Sequential edits to a 74-residue minibinder against a bacterial phosphoribulokinase/uridine kinase domain

The target is a phosphoribulokinase/uridine kinase domain-containing protein from Bacteria, with sequence MRTATTRRVEPRKVILVEGILIFAEKALREQFDIRIFVDTDADLRFIRRLRRDIAERGRTVESVISQYLDTVRPMHLEFVEPSKRWADVIIPEGGFNTVALDMVCARVEALLTGSQ
The starting minibinder has sequence MEIDVTDEVIRVSVSAPFDREGLKRYVKDILELLKELDFEEPRFILVLDPEGSSRIVRRLIRILRRRLRRRRKQ

Structure prediction before any mutation:
């Protein structure tokens, strides 16, 4: 066992990795017990990106629009949207998703206890 | 890459560049992080979030922390 440069975390924690392209590589997808796709409408995604990039990164509105049309949207259509096929659960943002979230949490608890 | 650690949940948020070379590095960085973590940690959840930090992820973490805290007390 190698521990000299390895970060140690407390036992029985849940490790949650989130990102936008994290399903793109098979080797990564295979490391996880539960794969969730959060399905957010495109207009909301653009609006949230616009606000964040202006407020936090000092970008102009036109710069954000250009990047979205030239890069973000094409990459989303090519890589992100097709990734739904590898999700165990697709959860729509907004609306009633409480039951779905409760089911995910129950599954995590079962995995932590070794239940089958 | 941002890492947020609580008693119950380790949240790793990875910002992806939108180009193919950045994608390879993005995956490599995550895989290297997973090697550094103690694999006796019980479970990994992978969340694809087109916004990179949606309200769903925050709700999931809040519910998980509440449930896991109760389990530790019992």
């Amino acid at each position: 066992m190698r521990t000299a440069t390895t970060r140690r975390v407390e036992p029985r924690k849940v490790i949650l990795v989130e990102g936008i392209l994290i399903f793109a590589e098979k080797a990564l997808r295979e490391q996880f017990d539960i794969r969730i796709f959060v399905d957010t409408d495109a207009d909301l995604r653009f609006i949230r990106r616009l606000r964040r990039d202006i407020a936090e990164r000092g970008r102009t509105v036109e710069s954000v629009i250009s990047q979205y049309l030239d890069t973000v949207r094409p990459m989303h259509l090519e890589f992100v949207e097709p990734s739904k096929r590898w999700a165990d659960v697709i959860i729509p943002e907004g609306g009633f998703n409480t039951v779905a979230l409760d089911m995910v949490c129950a599954r995590v608890e079962a995995l932590l206890t070794g239940s089958q | 890459m941002e890492i947020d650690v609580t008693d119950e949940v380790i949240r790793v948020s990875v910002s992806a560049p939108f180009d193919r070379e950045g994608l390879k590095r993005y995956v490599k960085d995550i895989l290297e992080l997973l090697k550094e973590l103690d694999f006796e940690e019980p479970r990994f959840i992978l969340v694809l979030d087109p916004e990179g930090s949606s309200r769903i992820v925050r709700r999931l973490i809040r519910i998980l922390r509440r449930r896991l805290r109760r389990r530790r007390k019992q």
All structures and outcomes below were computed with a structure prediction model's judgement of the interface; none has been confirmed by experiment.

The first variant carried P42Y, in the loop leading into the binder's third strand. P42 made only slight contact with target K13 and D33. The edit ranked worse and was not kept. Y42 packed against target K13 and I15, but the backbone hydrogen bond from binder D7 to target K13 disappeared. The larger aromatic surface evidently did not compensate, and that lost bond may be part of the reason.

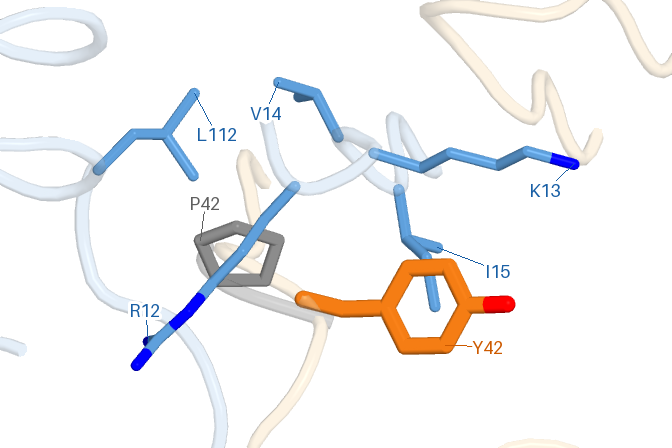
Close-up of P42Y, with the old side chain in gray, the new one in orange and target residues R12, K13, V14, I15 and L112 in blue. Only one of the repeated predictions is pictured each time, with dashes for its possible hydrogen bonds; only those that persist from model to model count as bonds in the text.

The next variant combined four edits: Y26I, R43K, V47Y and I61R. Y26, on helix 1, lightly touched target I22. On strand 3, R43 paired with the I15 backbone and packed on L111, while V47 paired with V17 and G19 and packed on L16, E18 and I36. I61, on helix 2, packed on target L16. The modelled interface deteriorated severely, and the working design stayed as it was. The binder could no longer be placed reliably, so no new contacts can be read. A charged arginine facing nonpolar L16 may have contributed, but the edits cannot be separated.

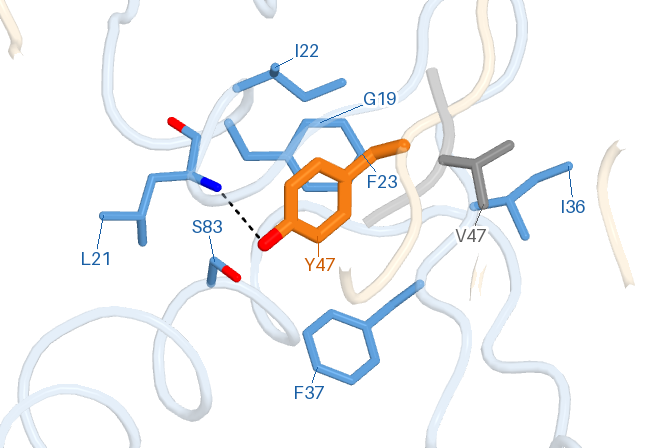
Close-up of V47Y, with target residues G19, L21, I22, F23, I36, F37 and S83.

D7F changed an acidic loop residue near the binder's N-terminus whose backbone hydrogen-bonded to target K13. This variant is predicted to bind far more weakly, and it was dropped. F7 packed on target R12 and L112 instead, and the K13 bonds from T6 and D7 were both lost. Removing a negative charge beside a basic patch is a likely cause.

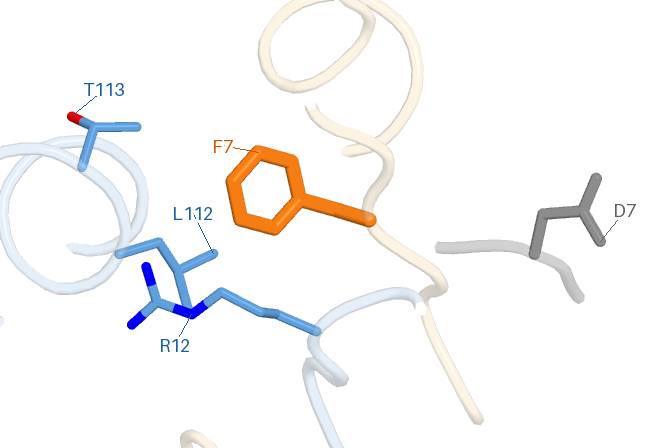
Close-up of D7F, with the old binder laid onto the new pose and target residues R12, L112 and T113.

One position earlier, T6W replaced a small polar residue whose backbone also hydrogen-bonded to target K13. Predicted affinity was lower, so T6 was retained. W6 settled against no part of the target, and other bonds vanished too, including that of binder S13 to target E18. A bulky aromatic side chain without a partner probably gains nothing here.

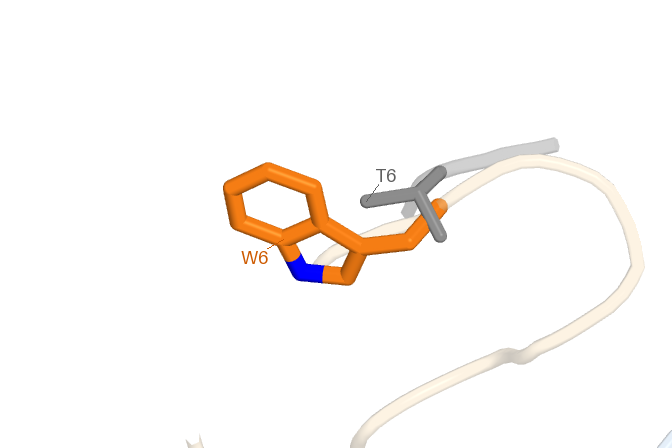
Close-up of T6W, where no target residue is close enough to be drawn.

F44L fell on strand 3, where F44 packed on target I15 and F32 and its backbone bonded to D33 and I34. The variant ranked about level with the working design, which was left unchanged. L44 kept every one of those contacts. The site apparently accepts a nonpolar side chain without needing an aromatic ring.

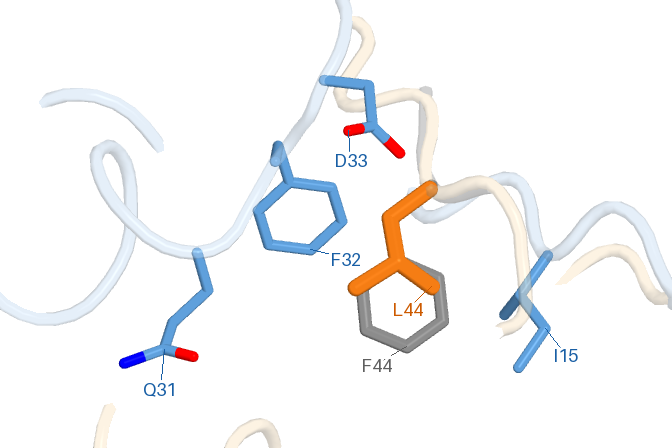
Close-up of F44L, with target residues I15, Q31, F32 and D33.

Further along the same strand, L48Q replaced a leucine packed on target I20, F23 and F37, with backbone pairing to I36 and V38. Predicted affinity was essentially unchanged, and the edit was not adopted. Q48 kept the pairing and the packing, and its side chain added hydrogen bonds to S83 and to the backbone of I20, I22 and F23. This edge of the interface seems to tolerate a polar amide as well as a nonpolar side chain.

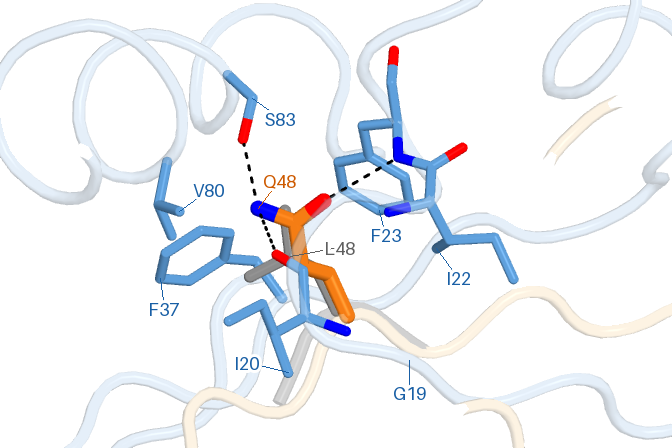
Close-up of L48Q, with target residues G19, I20, I22, F23, F37, V80 and S83.

L46I exchanged one nonpolar strand 3 residue for another of equal size. L46 packed on target V17, I22, F23, F32 and R35, and paired with the I34 and I36 backbone. The variant ranked worse and was set aside. I46 retained all of this except the packing on V17. Since polarity and size were unchanged, the different branching probably fills the pocket less well.

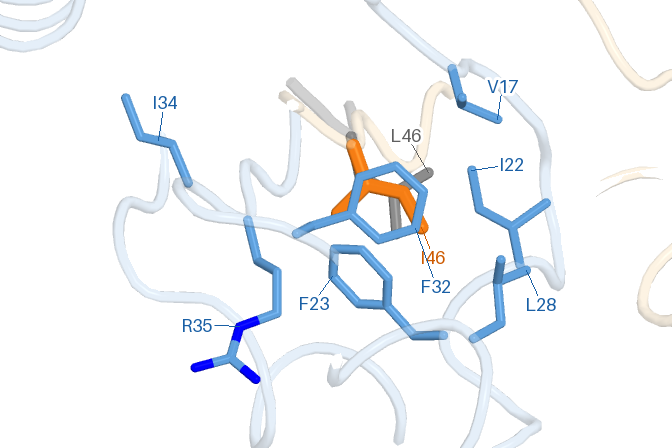
Close-up of L46I, with target residues V17, I22, F23, L28, F32, I34 and R35.

Another variant joined I10F, R11G, I45L and G52S. On strand 2, I10 packed on target K13 and I15, and R11 formed a salt bridge with E18. I45, on strand 3, packed on V14, L16, I36 and V108; G52, in a loop, had no steady contact. The modelled interface became far worse, and none of the edits was carried forward. F10 kept only the I15 packing, G11 lost the salt bridge, L45 shifted to L16, I34 and V108, and S52 grazed I20. Loss of the charge pair with E18 is one plausible factor among several.

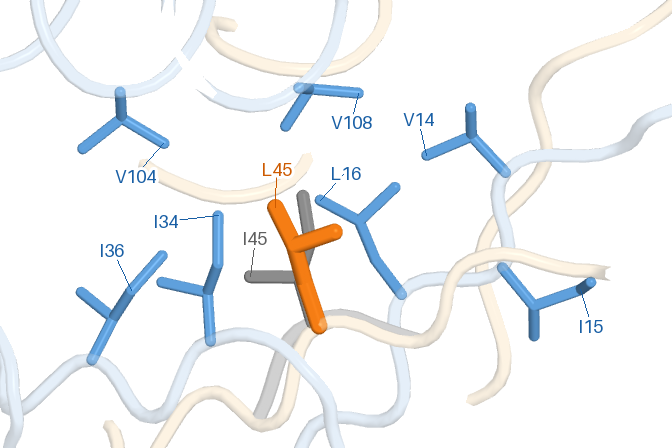
Close-up of I45L, with target residues V14, I15, L16, I34, I36, V104 and V108.

D7E, Y26Q, F44L and I63M were then made together. D7 bonded to target K13 through its backbone, Y26 lightly touched I22, F44 held I15, F32, D33 and I34, and I63, on helix 2, packed on L101 and C105. This combination is predicted to bind more tightly, and it became the working design. E7, Q26 and L44 kept the earlier contacts, while M63 also reached D102. Binder P17, F39 and P42 gained packing on L21, K13 and I15 respectively. F44L alone had made no difference, so the gain probably needs at least one of the other edits, but which one is unresolved.

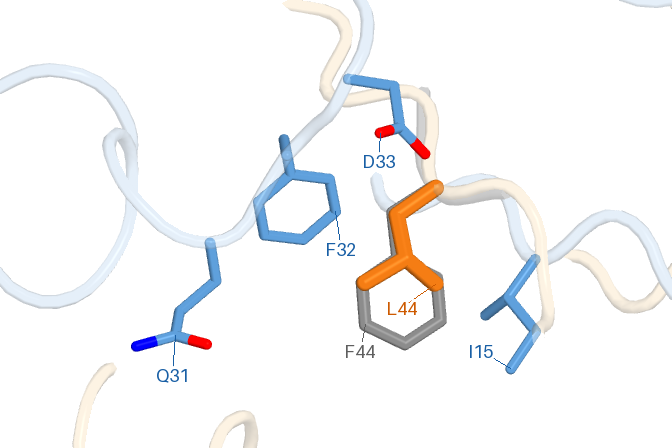
Close-up of F44L in the four-edit variant, with target residues I15, Q31, F32 and D33.

L48Q was tried on this new background, where L48 still packed on target I20, F23 and F37 and paired with I36 and V38. It ranked about the same, and L48 stayed. This time Q48 paired with the G19 backbone and packed on V38, while binder E41 lost a salt bridge with R12. Given such rearrangement, the contacts do not explain why the ranking held steady.

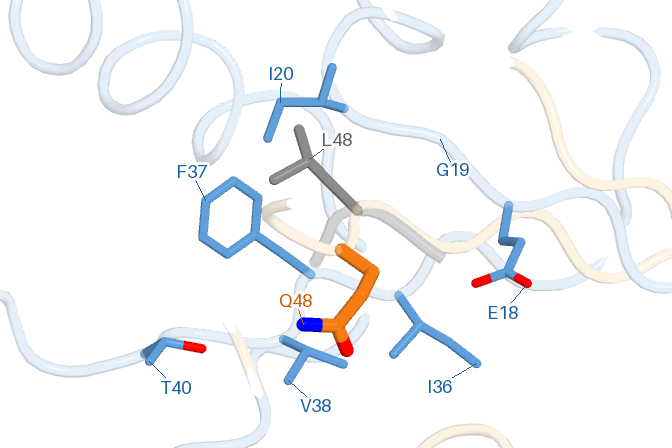
Close-up of L48Q on the updated design, with target residues E18, G19, I20, I36, F37, V38 and T40.

The following variant held E40S, R43H, I45V and L60M. E40 brushed target R12. R43 packed on L111 and L112 and paired with K13 and I15, but its positive charge lay close to that of R12. I45 packed on V14, L16, I36 and V108, and L60, on helix 2, on L101 and V104. Predicted affinity fell sharply, and the working design was kept. S40 lost its contact, H43 and V45 made only slight ones, and M60 moved to I36. The smaller V45 may fill its nonpolar site less well, though the separate effects are unknown.

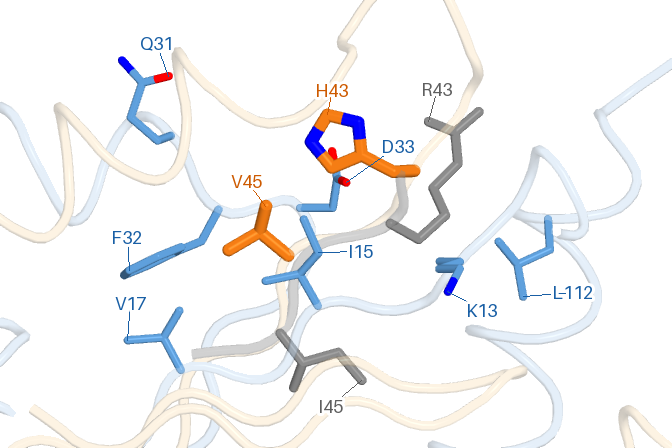
Close-up of I45V and R43H, with target residues K13, I15, V17, Q31, F32, D33 and L112.

E8D, L44A, L68A and R71Q came next. E8 paired with the target V14 backbone, L44 packed on I15 and F32, and L68 and R71, both on helix 2, packed on L112 and E109. The variant ranked worse and was rejected. D8 kept its pairing and Q71 stayed on E109, now with a hydrogen bond, but A44 made only faint contact and A68 none. Lost nonpolar surface at 44 and 68 is the likeliest explanation, without showing which mattered more.

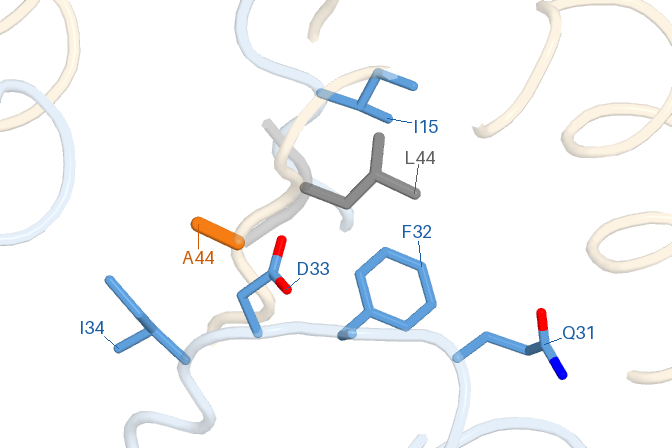
Close-up of L44A, with target residues I15, Q31, F32, D33 and I34.

R43L was then tested alone. R43 lay close to target R12, a like charge, while packing on L111 and L112, hydrogen-bonding to the L111 backbone and pairing with K13 and I15. The modelled interface improved, and L43 joined the working design. L43 kept the pairing and packed on V14, V108, L111 and L112. A nonpolar side chain probably suits this greasy surface better, and it removes a positive charge from beside R12.

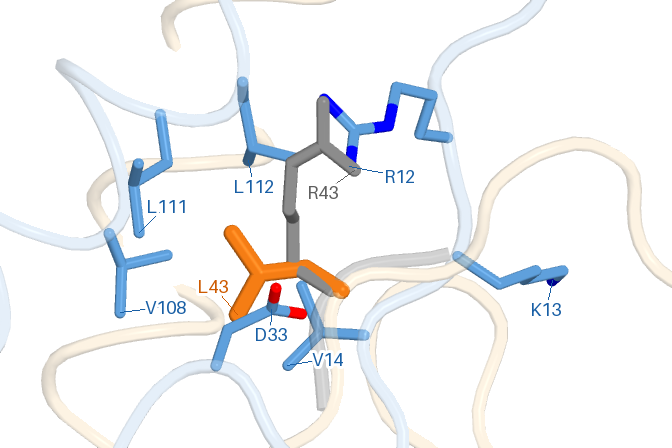
Close-up of R43L, with target residues R12, K13, V14, D33, V108, L111 and L112.

D19S altered a loop residue with no steady target contact. Predicted affinity barely moved, and D19 remained. S19 did not touch the target either, which fits the flat result.

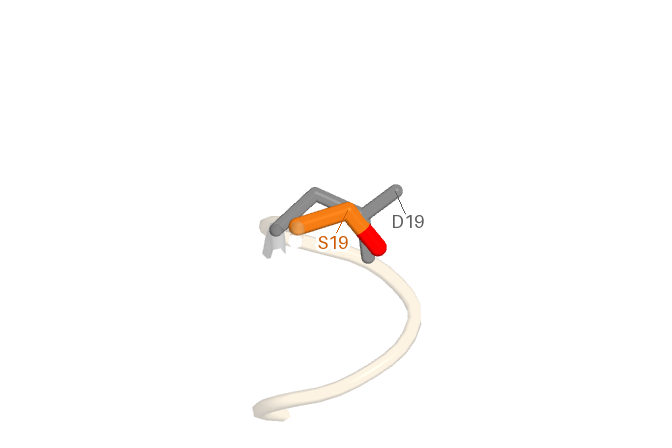
Close-up of D19S, where no target residue is close enough to be drawn.

L43I returned to strand 3, where L43 packed on target V14, V108, L111 and L112. The variant ranked about equal, so leucine was kept. I43 held the backbone pairing and the packing on V108, L111 and L112, trading V14 for R12. Both are nonpolar and alike in size, which probably explains the similarity.

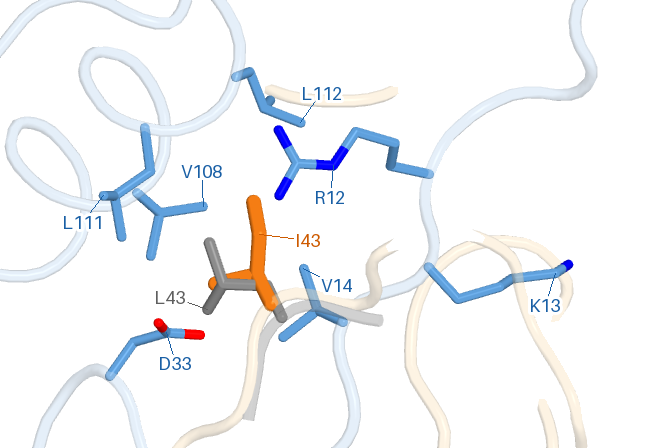
Close-up of L43I, with target residues R12, K13, V14, D33, V108, L111 and L112.

S53A changed a loop residue that lightly touched target R48 and E93. There was no meaningful change in predicted binding, and S53 stayed. A53 made no steady contact, suggesting that the serine's slight touch contributed little.

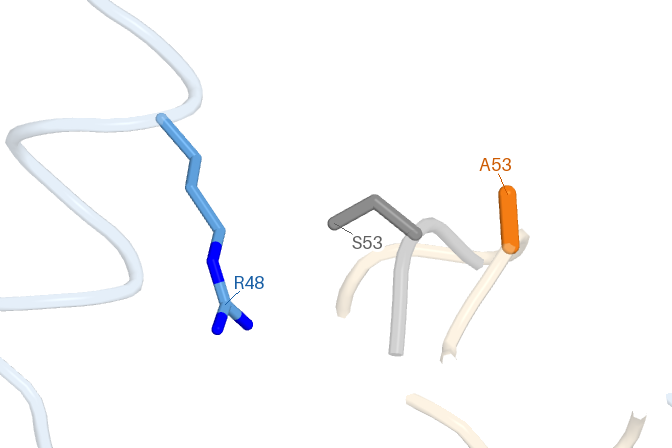
Close-up of S53A, with target residue R48.

L48Q was also made on the design containing L43, with L48 still against target I20, F23 and F37. The outcome was roughly level, and leucine was retained. Q48 packed on I20, L21, F23 and F37, kept its pairing with I36 and V38, and hydrogen-bonded to S83 and the backbone of I22 and F23. Those polar bonds may offset the lost nonpolar character in this pose.

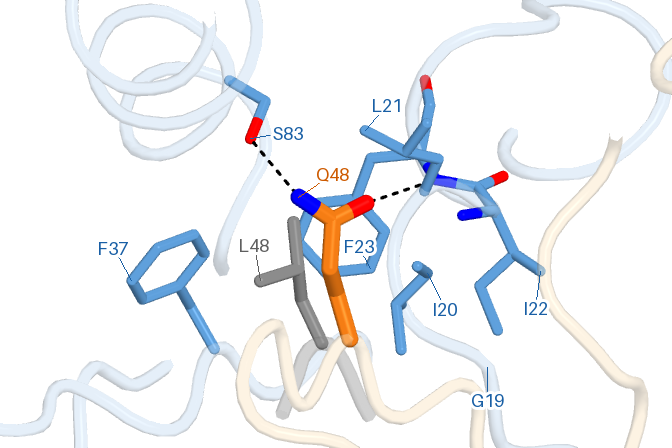
Close-up of L48Q on the design containing L43, with target residues G19, I20, L21, I22, F23, F37 and S83.

P42G, L43Q, D49M and L60F formed another combination. P42 packed on target I15, L43 on V14, V108, L111 and L112, and L60 on L101 and V104. D49 paired with G19 and packed on V38, with its charge near that of E18. This variant is predicted to bind much more weakly, and all four edits were discarded. G42, Q43 and M49 made only slight contacts, whereas F60 packed more widely, adding L16 and C105. A polar Q43 against a nonpolar patch probably hurt, but its share cannot be isolated.

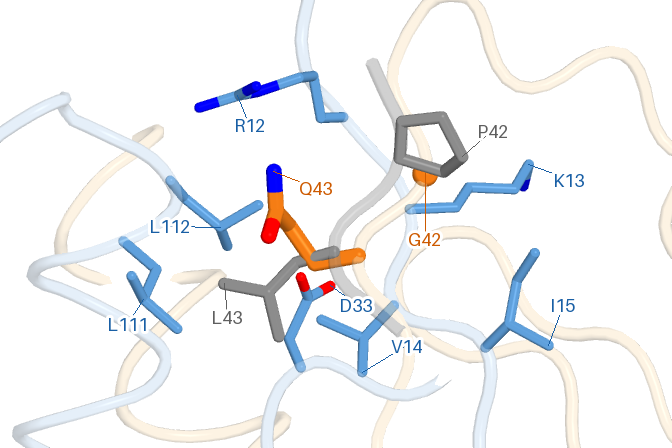
Close-up of L43Q and P42G, with target residues R12, K13, V14, I15, D33, L111 and L112.

V12A, L23F, V47L and R72I were also combined. V12, on strand 2, packed on target V17; L23, on helix 1, on L21 and E25; V47 on L16, E18 and I36; and R72, on helix 2, on P11 near K13. The variant ranked worse, leaving the working design in place. A12 lost its packing, F23 moved to I22, M75, F79 and V80, L47 added V38, and I72 stayed on P11. The smaller A12 may have cost nonpolar contact, but broader packing elsewhere did not bring a better ranking.

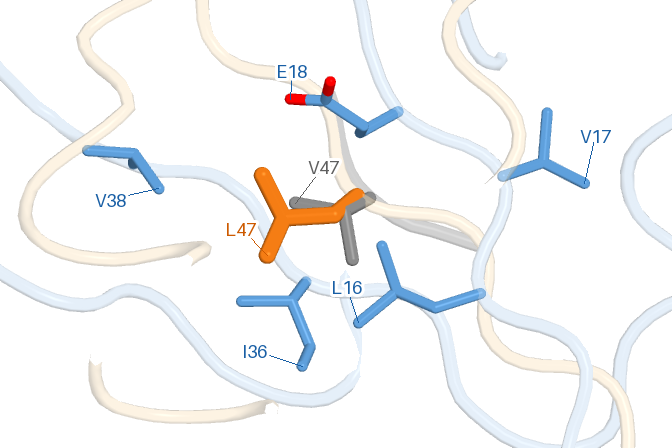
Close-up of V47L, with target residues L16, V17, E18, I36 and V38.

The best design overall was therefore the one carrying D7E, Y26Q, R43L, F44L and I63M, which ranked far better than the start. Its sequence is MEIDVTEEVIRVSVSAPFDREGLKRQVKDILELLKELDFEEPLLILVLDPEGSSRIVRRLIRMLRRRLRRRRKQ

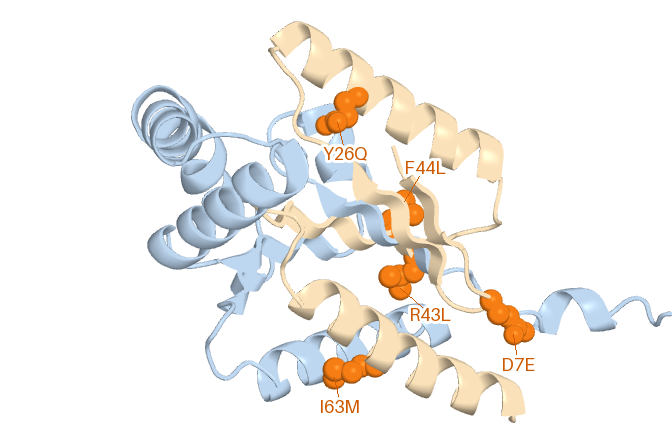
The whole final complex, with the target in pale blue, the binder in pale orange and the side chains that differ from the start as orange spheres.

The predictions favor a binder whose third strand pairs with the target's backbone and presents nonpolar side chains. Position 43 favors leucine or isoleucine against V14, V108, L111 and L112, rather than a positive charge near R12. Position 44 accepts phenylalanine or leucine, while 46 favors leucine over isoleucine. Position 48 tolerates leucine or glutamine. Isoleucine at 45 and valine at 47 remain the safer choices, though their replacements were tested only in groups. Near target K13, an acidic residue at 7 looks preferable to phenylalanine, and position 6 is poorly suited to tryptophan. Proline at 42 outranked tyrosine. On helix 2, nonpolar residues at 60, 63, 64 and 68 cover L101, C105, V108 and V14, and R67 pairs with acidic D102 and E109; apart from grouped edits at 60, 63 and 68, these roles are inferred from contacts. The same caution applies to R11, which bridges E18. The main things to avoid are unpartnered bulk, like charges near the basic patch, and trimming or polar replacement of buried nonpolar side chains.